# Mutational analysis of a minibinder against a putative Chromatiaceae membrane protein

The surface covered by the binder, on a putative membrane protein from Chromatiaceae, consisted of β-strands and neighbouring helices. The strands presented hydrophobic side chains, glutamates and exposed backbone to a helical minibinder of 92 residues. Every structure and binding outcome described here was computed, and none was measured.

Target sequence: MAELKRNGLVTAMLALILTASVTWASDDAERARTLTESGKILPLEQLIAVARQHKPGTLIEAELDWDPEHGVAIYELLMLSEDGELWELEFDARSGELREVERDD

Starting binder sequence: MSLLELLSLKEGFLAALELLKEGKVKEGAELFEEVMEEYKDDFDPGTIEFVNIAFFEFSEELKKRDPDFYEEFRKNYRKRSIKYAKEALKKR

Predicted complex (target, then binder):
Amino acid sequence: MAELKRNGLVTAMLALILTASVTWASDDAERARTLTESGKILPLEQLIAVARQHKPGTLIEAELDWDPEHGVAIYELLMLSEDGELWELEFDARSGELREVERDD
Amino acid sequence: MSLLELLSLKEGFLAALELLKEGKVKEGAELFEEVMEEYKDDFDPGTIEFVNIAFFEFSEELKKRDPDFYEEFRKNYRKRSIKYAKEALKKR
């Protein structure tokens, strides 16, 4: 019973997960595309990839400080490196420029 | 984590976000945490990152609706996220 359900359900779930992943990524990509096309900010996923090049590891937290009226557009990413250290990376959210790297002890 | 568990995780986070969009701020935050806690023992580093990206989406909506609660919620979430991520690292 569980094997039959798992085999058929896994095939259906792969299709649903791919659809949901595309939908989730599509929703995030659509929001990021809207902000990028309006000249506002870069997508979070792009900055995670850049952060990983500097500190290979896992995203723990992202924060966006976006206030265009006062000229503020900053992503702050907290990364847990593979050696267990926490690193805070600050990016210009519009250009993607890495502005600061600090170990978070 | 199985594909079924990942789908359930995503559906739970989407439901929490919908509660937030309906103005049910505390209920949405409670659901987000409940979903995370239900699956915490099955997290690997990739699942943790997926959860934390989902949290960013949720937290941006929360920040718009209740900035003071957002700051409190994010601070508590960060502690939990660090704990679960370090635990997932030890399993690997």

Each mutant was made from the incumbent, the best design so far, and compared with it.

(1) Ser81→Thr, Lys86→Arg and Leu89→Phe altered the binder's fourth helix, where the serine hydrogen-bonded to the backbone of target Ile60 and the other two rested on target Leu80. Bearing these mutations, the binder was predicted to bind about as strongly, and they were not kept. In a shifted pose, Arg86 bonded to the backbone of target Gly84 and Phe89 reached more surface, perhaps offsetting the backbone bonds lost by binder residues 49 and 81.

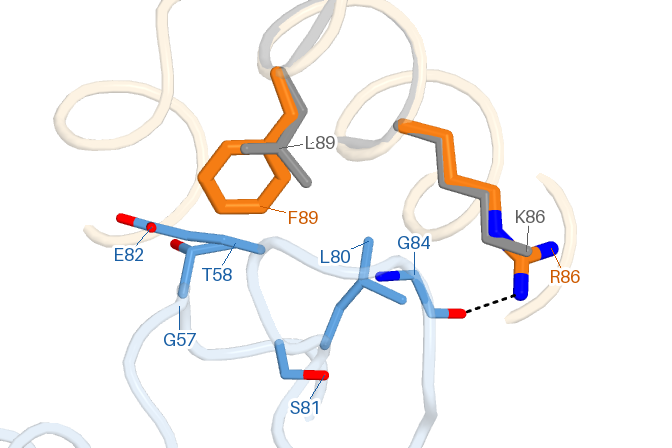
Leu89→Phe and Lys86→Arg, with old side chains gray, new ones orange, and target residues including Thr58, Leu80, Glu82 and Gly84 blue. These views use one predicted model apiece and draw its polar contacts as dashes; the text goes by what most predictions agree on, which may be fewer bonds.

(2) Leu4→Arg replaced a first-helix leucine lying against target Met13. It yielded a binder predicted to be roughly equivalent to the incumbent, which stayed. The pose shifted and the arginine found no lasting partner, suggesting that the original contact mattered little.

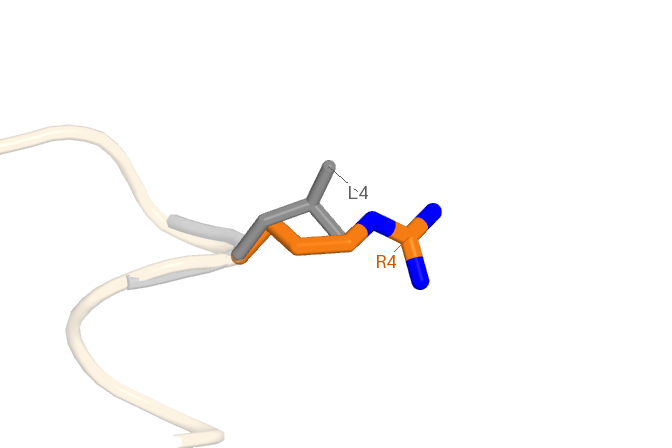
Leu4→Arg, with no target residue near enough to draw.

(3) Ile82→Met changed a fourth-helix residue packed against target Leu86. It seemed to diminish predicted affinity. Methionine kept that contact, but the pose moved and binder Glu49 lost its hold on target Leu59. The branched, less flexible isoleucine may have seated the helix better.

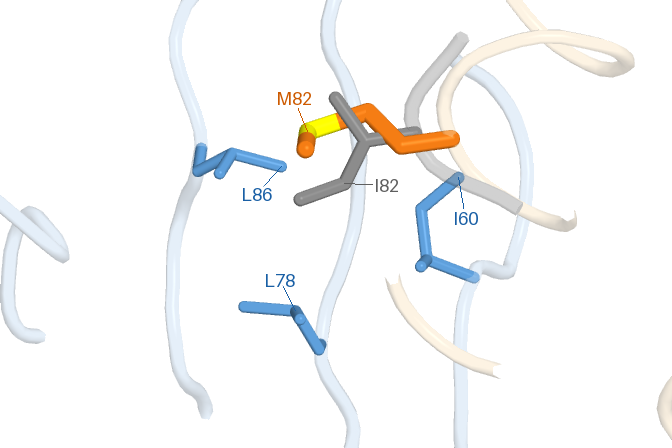
Ile82→Met beside target Ile60, Leu78 and Leu86.

(4) Ser81→Leu replaced the serine bonded to the backbone of target Ile60. The computed verdict was greatly weakened binding. The binder adopted a different pose, with leucine only grazing target Thr23 and Ile60. Since the threonine-bearing mutant had lost the same bond without evident cost, bulk was the likelier cause.

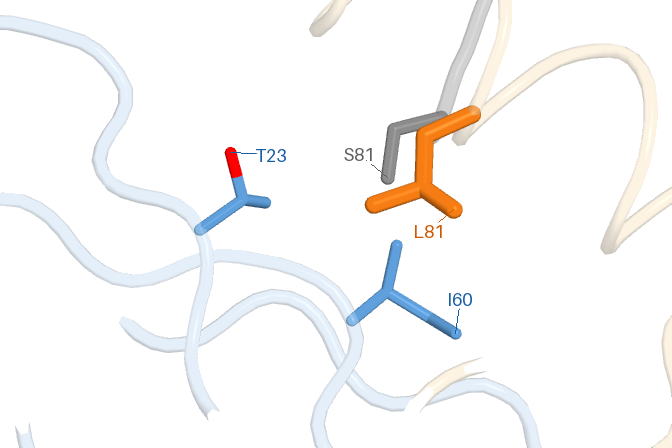
Ser81→Leu with target Thr23 and Ile60.

(5) Glu49→Pro, Arg74→Lys and Arg78→Gln were evaluated together. The third-helix glutamate had paired with target Arg52 and bonded to the backbone of target Leu59, while both arginines formed salt bridges with target Glu61, and Arg74 also with target Glu63. This binder was predicted to bind far more weakly than the incumbent. No reliable pose emerged, and either a proline-distorted helix or disrupted charge pairing could have been responsible.

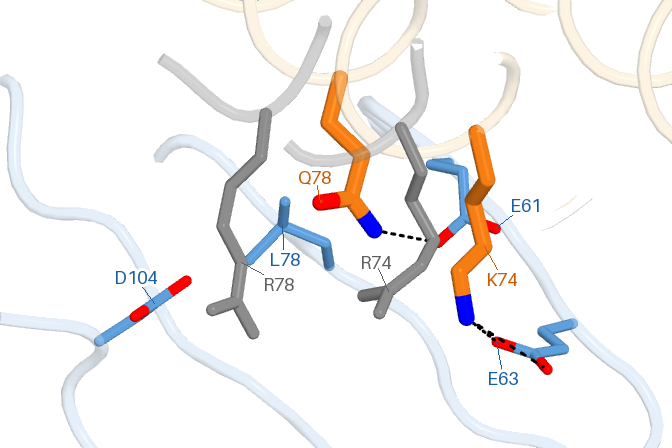
Arg78→Gln and Arg74→Lys with target Glu61, Glu63, Leu78 and Asp104.

(6) Leu4→Ala shortened the side chain touching target Met13. The mutant's modelled grip was scarcely tighter or looser than before, and the incumbent stood. Alanine, like arginine, made no persistent contact, again implying that this leucine was dispensable.

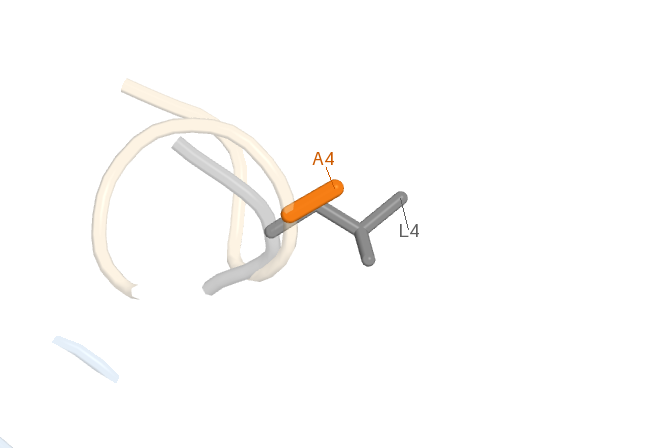
Leu4→Ala, with no target residue within drawing range.

(7) Arg74→Tyr put an aromatic ring in place of the charge bridging target Glu61 and Glu63. With this mutation, the binder was expected to bind less strongly. Tyrosine touched both glutamates and hydrogen-bonded to target Glu61 and the backbone of target Ala62, while binder Arg78 slipped off target Leu78. Neutral hydrogen bonds apparently could not replace salt bridges on this acidic patch.

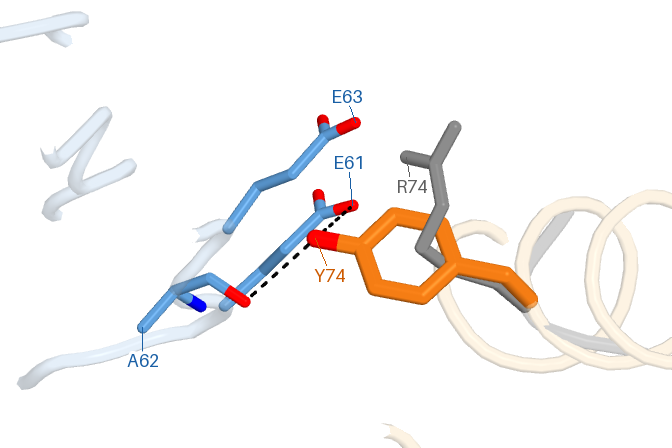
Arg74→Tyr with target Glu61, Ala62 and Glu63.

(8) Leu3→Glu introduced a charge where leucine had met target Ile17. It gave a binder computed to be on a par with the incumbent and was not retained. The pose shifted and the glutamate engaged nothing consistently, so the binder's amino terminus probably contributed little.

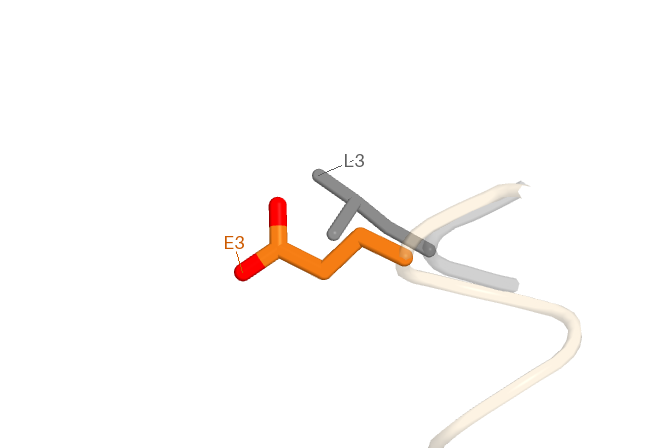
Leu3→Glu, with no target residue close enough to show.

(9) Ile53→Leu, Ala54→Phe and Ser81→Gly changed residues contacting target Ile48, Trp24 and Ile60, respectively. Together they appeared to reduce predicted affinity sharply. The binder could not be placed with confidence. Crowding by phenylalanine or loosening of the helix by glycine was plausible, but no single mutation could be blamed.

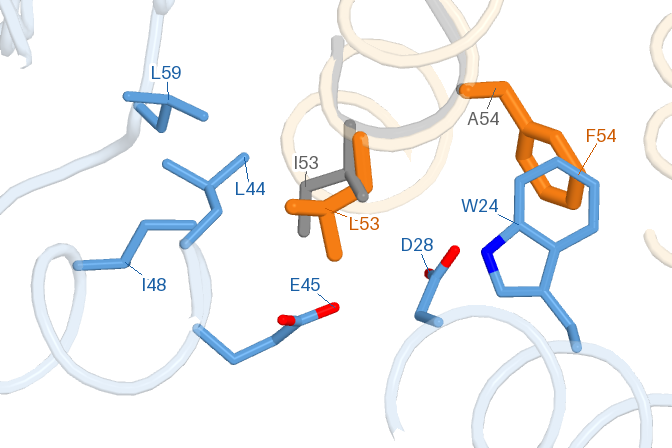
Ile53→Leu and Ala54→Phe overlaid on the incumbent's pose, near target Trp24, Leu44 and Ile48.

(10) Thr47→Ser, Glu60→Gln and Tyr70→Phe affected the periphery: the threonine had no stable partner, and the others only brushed target Leu64 and Glu63, respectively. The prediction was improved binding, and this mutant became the incumbent. The new residues made little contact, but binder Lys63 and Arg92 gained salt bridges to target Glu63 and Glu82, respectively, while binder Ile48 left target Thr58. Removing a negative charge near an acidic surface may have helped, although that mutation was not tested alone.

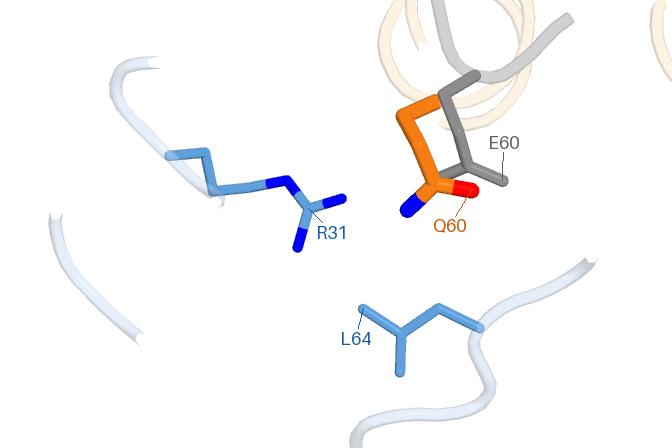
Glu60→Gln with target Arg31 and Leu64.

(11) Lys21→His, Ile53→Tyr and Lys86→Val replaced, in turn, a residue without steady contact, one against target Ile48 and one against target Leu80. On evaluation, predicted binding was much weaker than the incumbent's. Tyrosine added contacts with target Leu44 and Glu45, but the pose shifted, valine hardly reached target Leu80, and binder Glu49 parted from target Leu59. The larger ring may have pushed the third helix out of place.

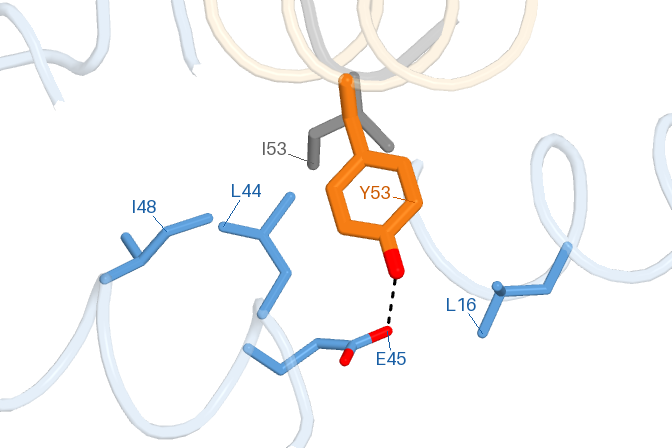
Ile53→Tyr among target Leu16, Leu44, Glu45 and Ile48.

(12) Leu3→Glu, Pro45→Gly and Ile82→Ala were combined. The leucine by then had no regular partner, the proline skimmed target Thr58, and the isoleucine lay on target Leu86. The mutant's predicted grip was looser than before. Alanine still touched Leu86, but in the shifted pose binder Glu49 and Leu89 lost target Leu59 and Glu82, respectively, despite gains elsewhere. As with methionine, this suggested a preference for isoleucine's shape, though glycine may have contributed.

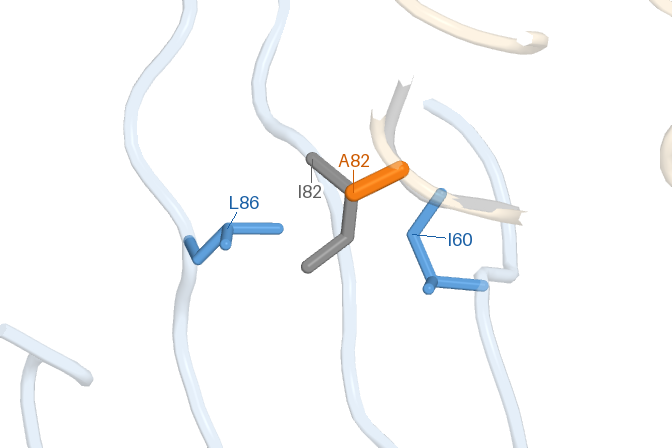
Ile82→Ala with target Ile60 and Leu86.

(13) Pro45→Leu, Glu72→Ala and Ala85→Gly changed the proline near target Thr58, a glutamate without lasting contact, and an alanine lightly touching target Ile60 and Leu80. Carrying all three, the binder was predicted to bind more strongly and became the incumbent. Contacts at these sites hardly changed and did not explain the gain. Elsewhere, binder Lys63 bonded to the backbone of target Leu64, and binder Arg74 and Arg78 added packing on the acidic patch, possibly helped by the loss of another negative charge.

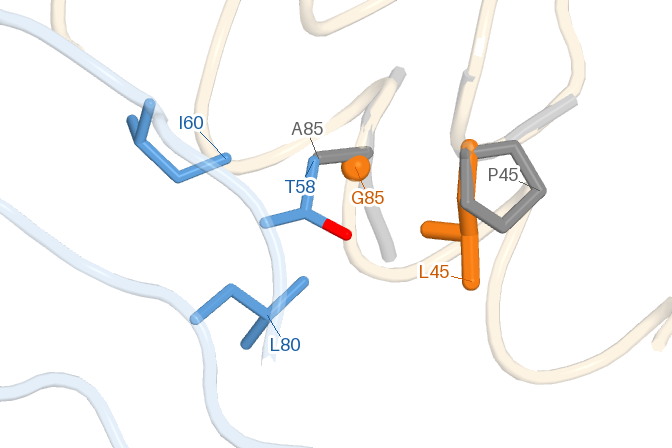
Ala85→Gly and Pro45→Leu with target Thr58, Ile60 and Leu80.

(14) Leu89→Ser replaced a leucine resting on target Leu80 and Glu82. Applied to the incumbent, it yielded a looser binder in the prediction. Serine scarcely reached Leu80. Together with the earlier tolerance of phenylalanine, this pointed to a need for hydrophobic bulk.

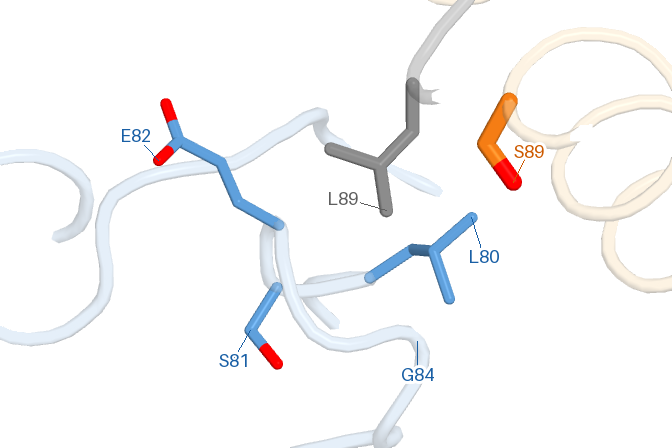
Leu89→Ser with target Leu80, Ser81, Glu82 and Gly84.

(15) Asp42→Ser altered a loop residue with no stable target contact. It seemed to leave predicted affinity essentially intact and was not adopted. Serine was equally unengaged, suggesting that any benefit from removing negative charge depended on location.

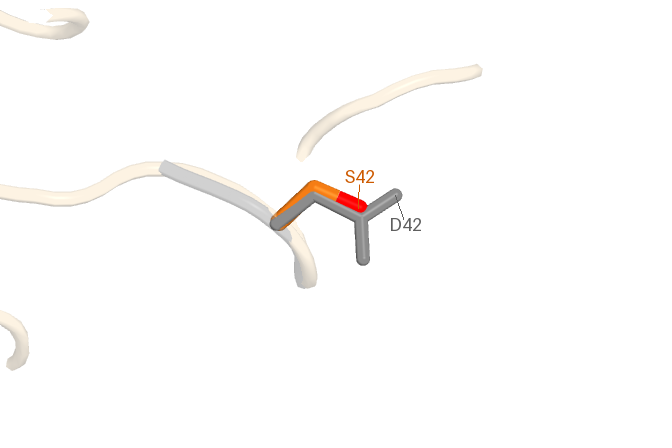
Asp42→Ser, with no target residue near enough to appear.

(16) Asn52→Ala removed a third-helix amide, at a residue hydrogen-bonded to the backbone of target Leu59 and Ile60. Computed binding improved, making this mutant the incumbent. Alanine packed against both residues, binder Leu45 and Ile48 settled on target Thr58, and binder Phe55 met target Glu61, although binder Ser81 lost its backbone bond. The smaller side chain probably allowed closer packing and avoided the cost of stripping water from an amide.

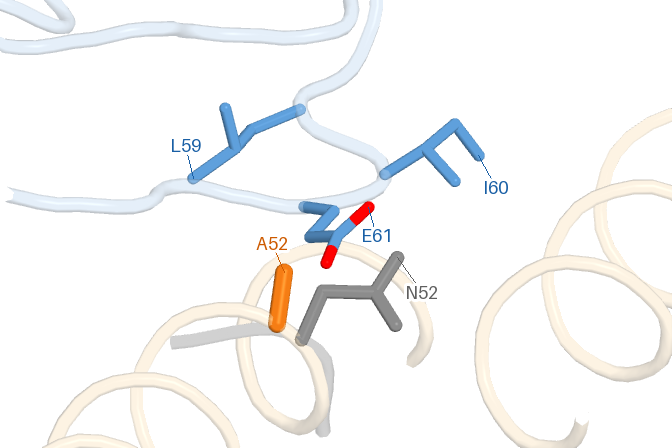
Asn52→Ala with target Leu59, Ile60 and Glu61.

(17) Leu45→Tyr, Phe70→Ser and Arg78→Leu were evaluated together. The leucine had lain on target Thr58, the phenylalanine had grazed target Glu63, and the arginine had engaged target Glu61 and Leu78. This binder was predicted to bind far more weakly than the incumbent. It had no dependable pose. Both mutants lacking Arg78 fared this way, implicating its salt bridge without isolating it.

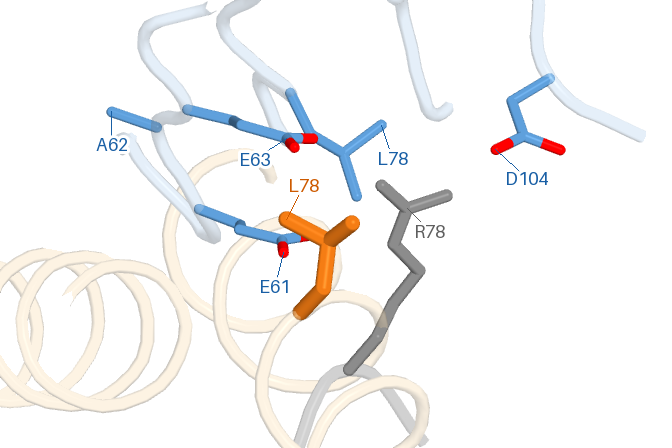
Arg78→Leu overlaid on the incumbent's pose, near target Glu61, Glu63, Leu78 and Asp104.

The best design overall was mutant 16, which carried Pro45→Leu, Thr47→Ser, Asn52→Ala, Glu60→Gln, Tyr70→Phe, Glu72→Ala and Ala85→Gly. Its predicted binding was far better than that of the starting design, and its interface was modelled with confidence.

Final binder sequence: MSLLELLSLKEGFLAALELLKEGKVKEGAELFEEVMEEYKDDFDLGSIEFVAIAFFEFSQELKKRDPDFFEAFRKNYRKRSIKYGKEALKKR

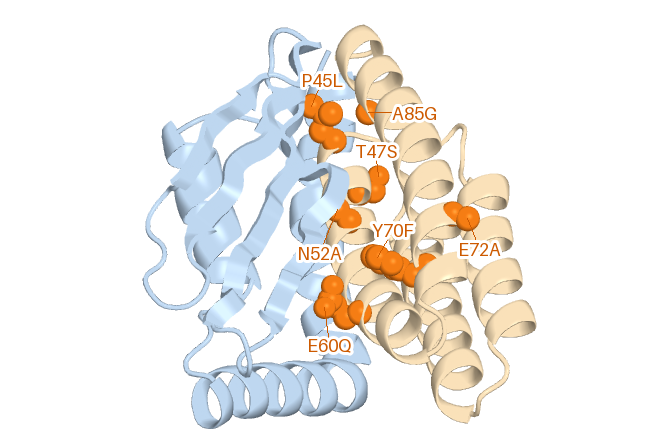
The final complex, with the target pale blue, the binder pale orange and the side chains that differ from the start as orange spheres.

The predictions favored a binder whose third and fourth helices lay closely against the target's strands. They favored arginine at binder position 74, and probably 78, facing the acidic patch of target Glu61 and Glu63. They also preferred alanine to asparagine at 52 against target Leu59 and Ile60, isoleucine at 82 against target Leu86, and a large hydrophobic residue at 89 over target Leu80. The best design retained Glu49 opposite target Arg52, Ile53 on target Ile48 and Phe56 against target Leu44 and Leu64, although none was tested singly. Binder positions 3, 4 and 42 appeared tolerant. The changes to avoid were leucine at 81, tyrosine at 74, methionine at 82 and serine at 89. Less certainly, because they occurred only in combinations, proline at 49, aromatic rings at 53 or 54 and loss of Arg78 were also disfavored.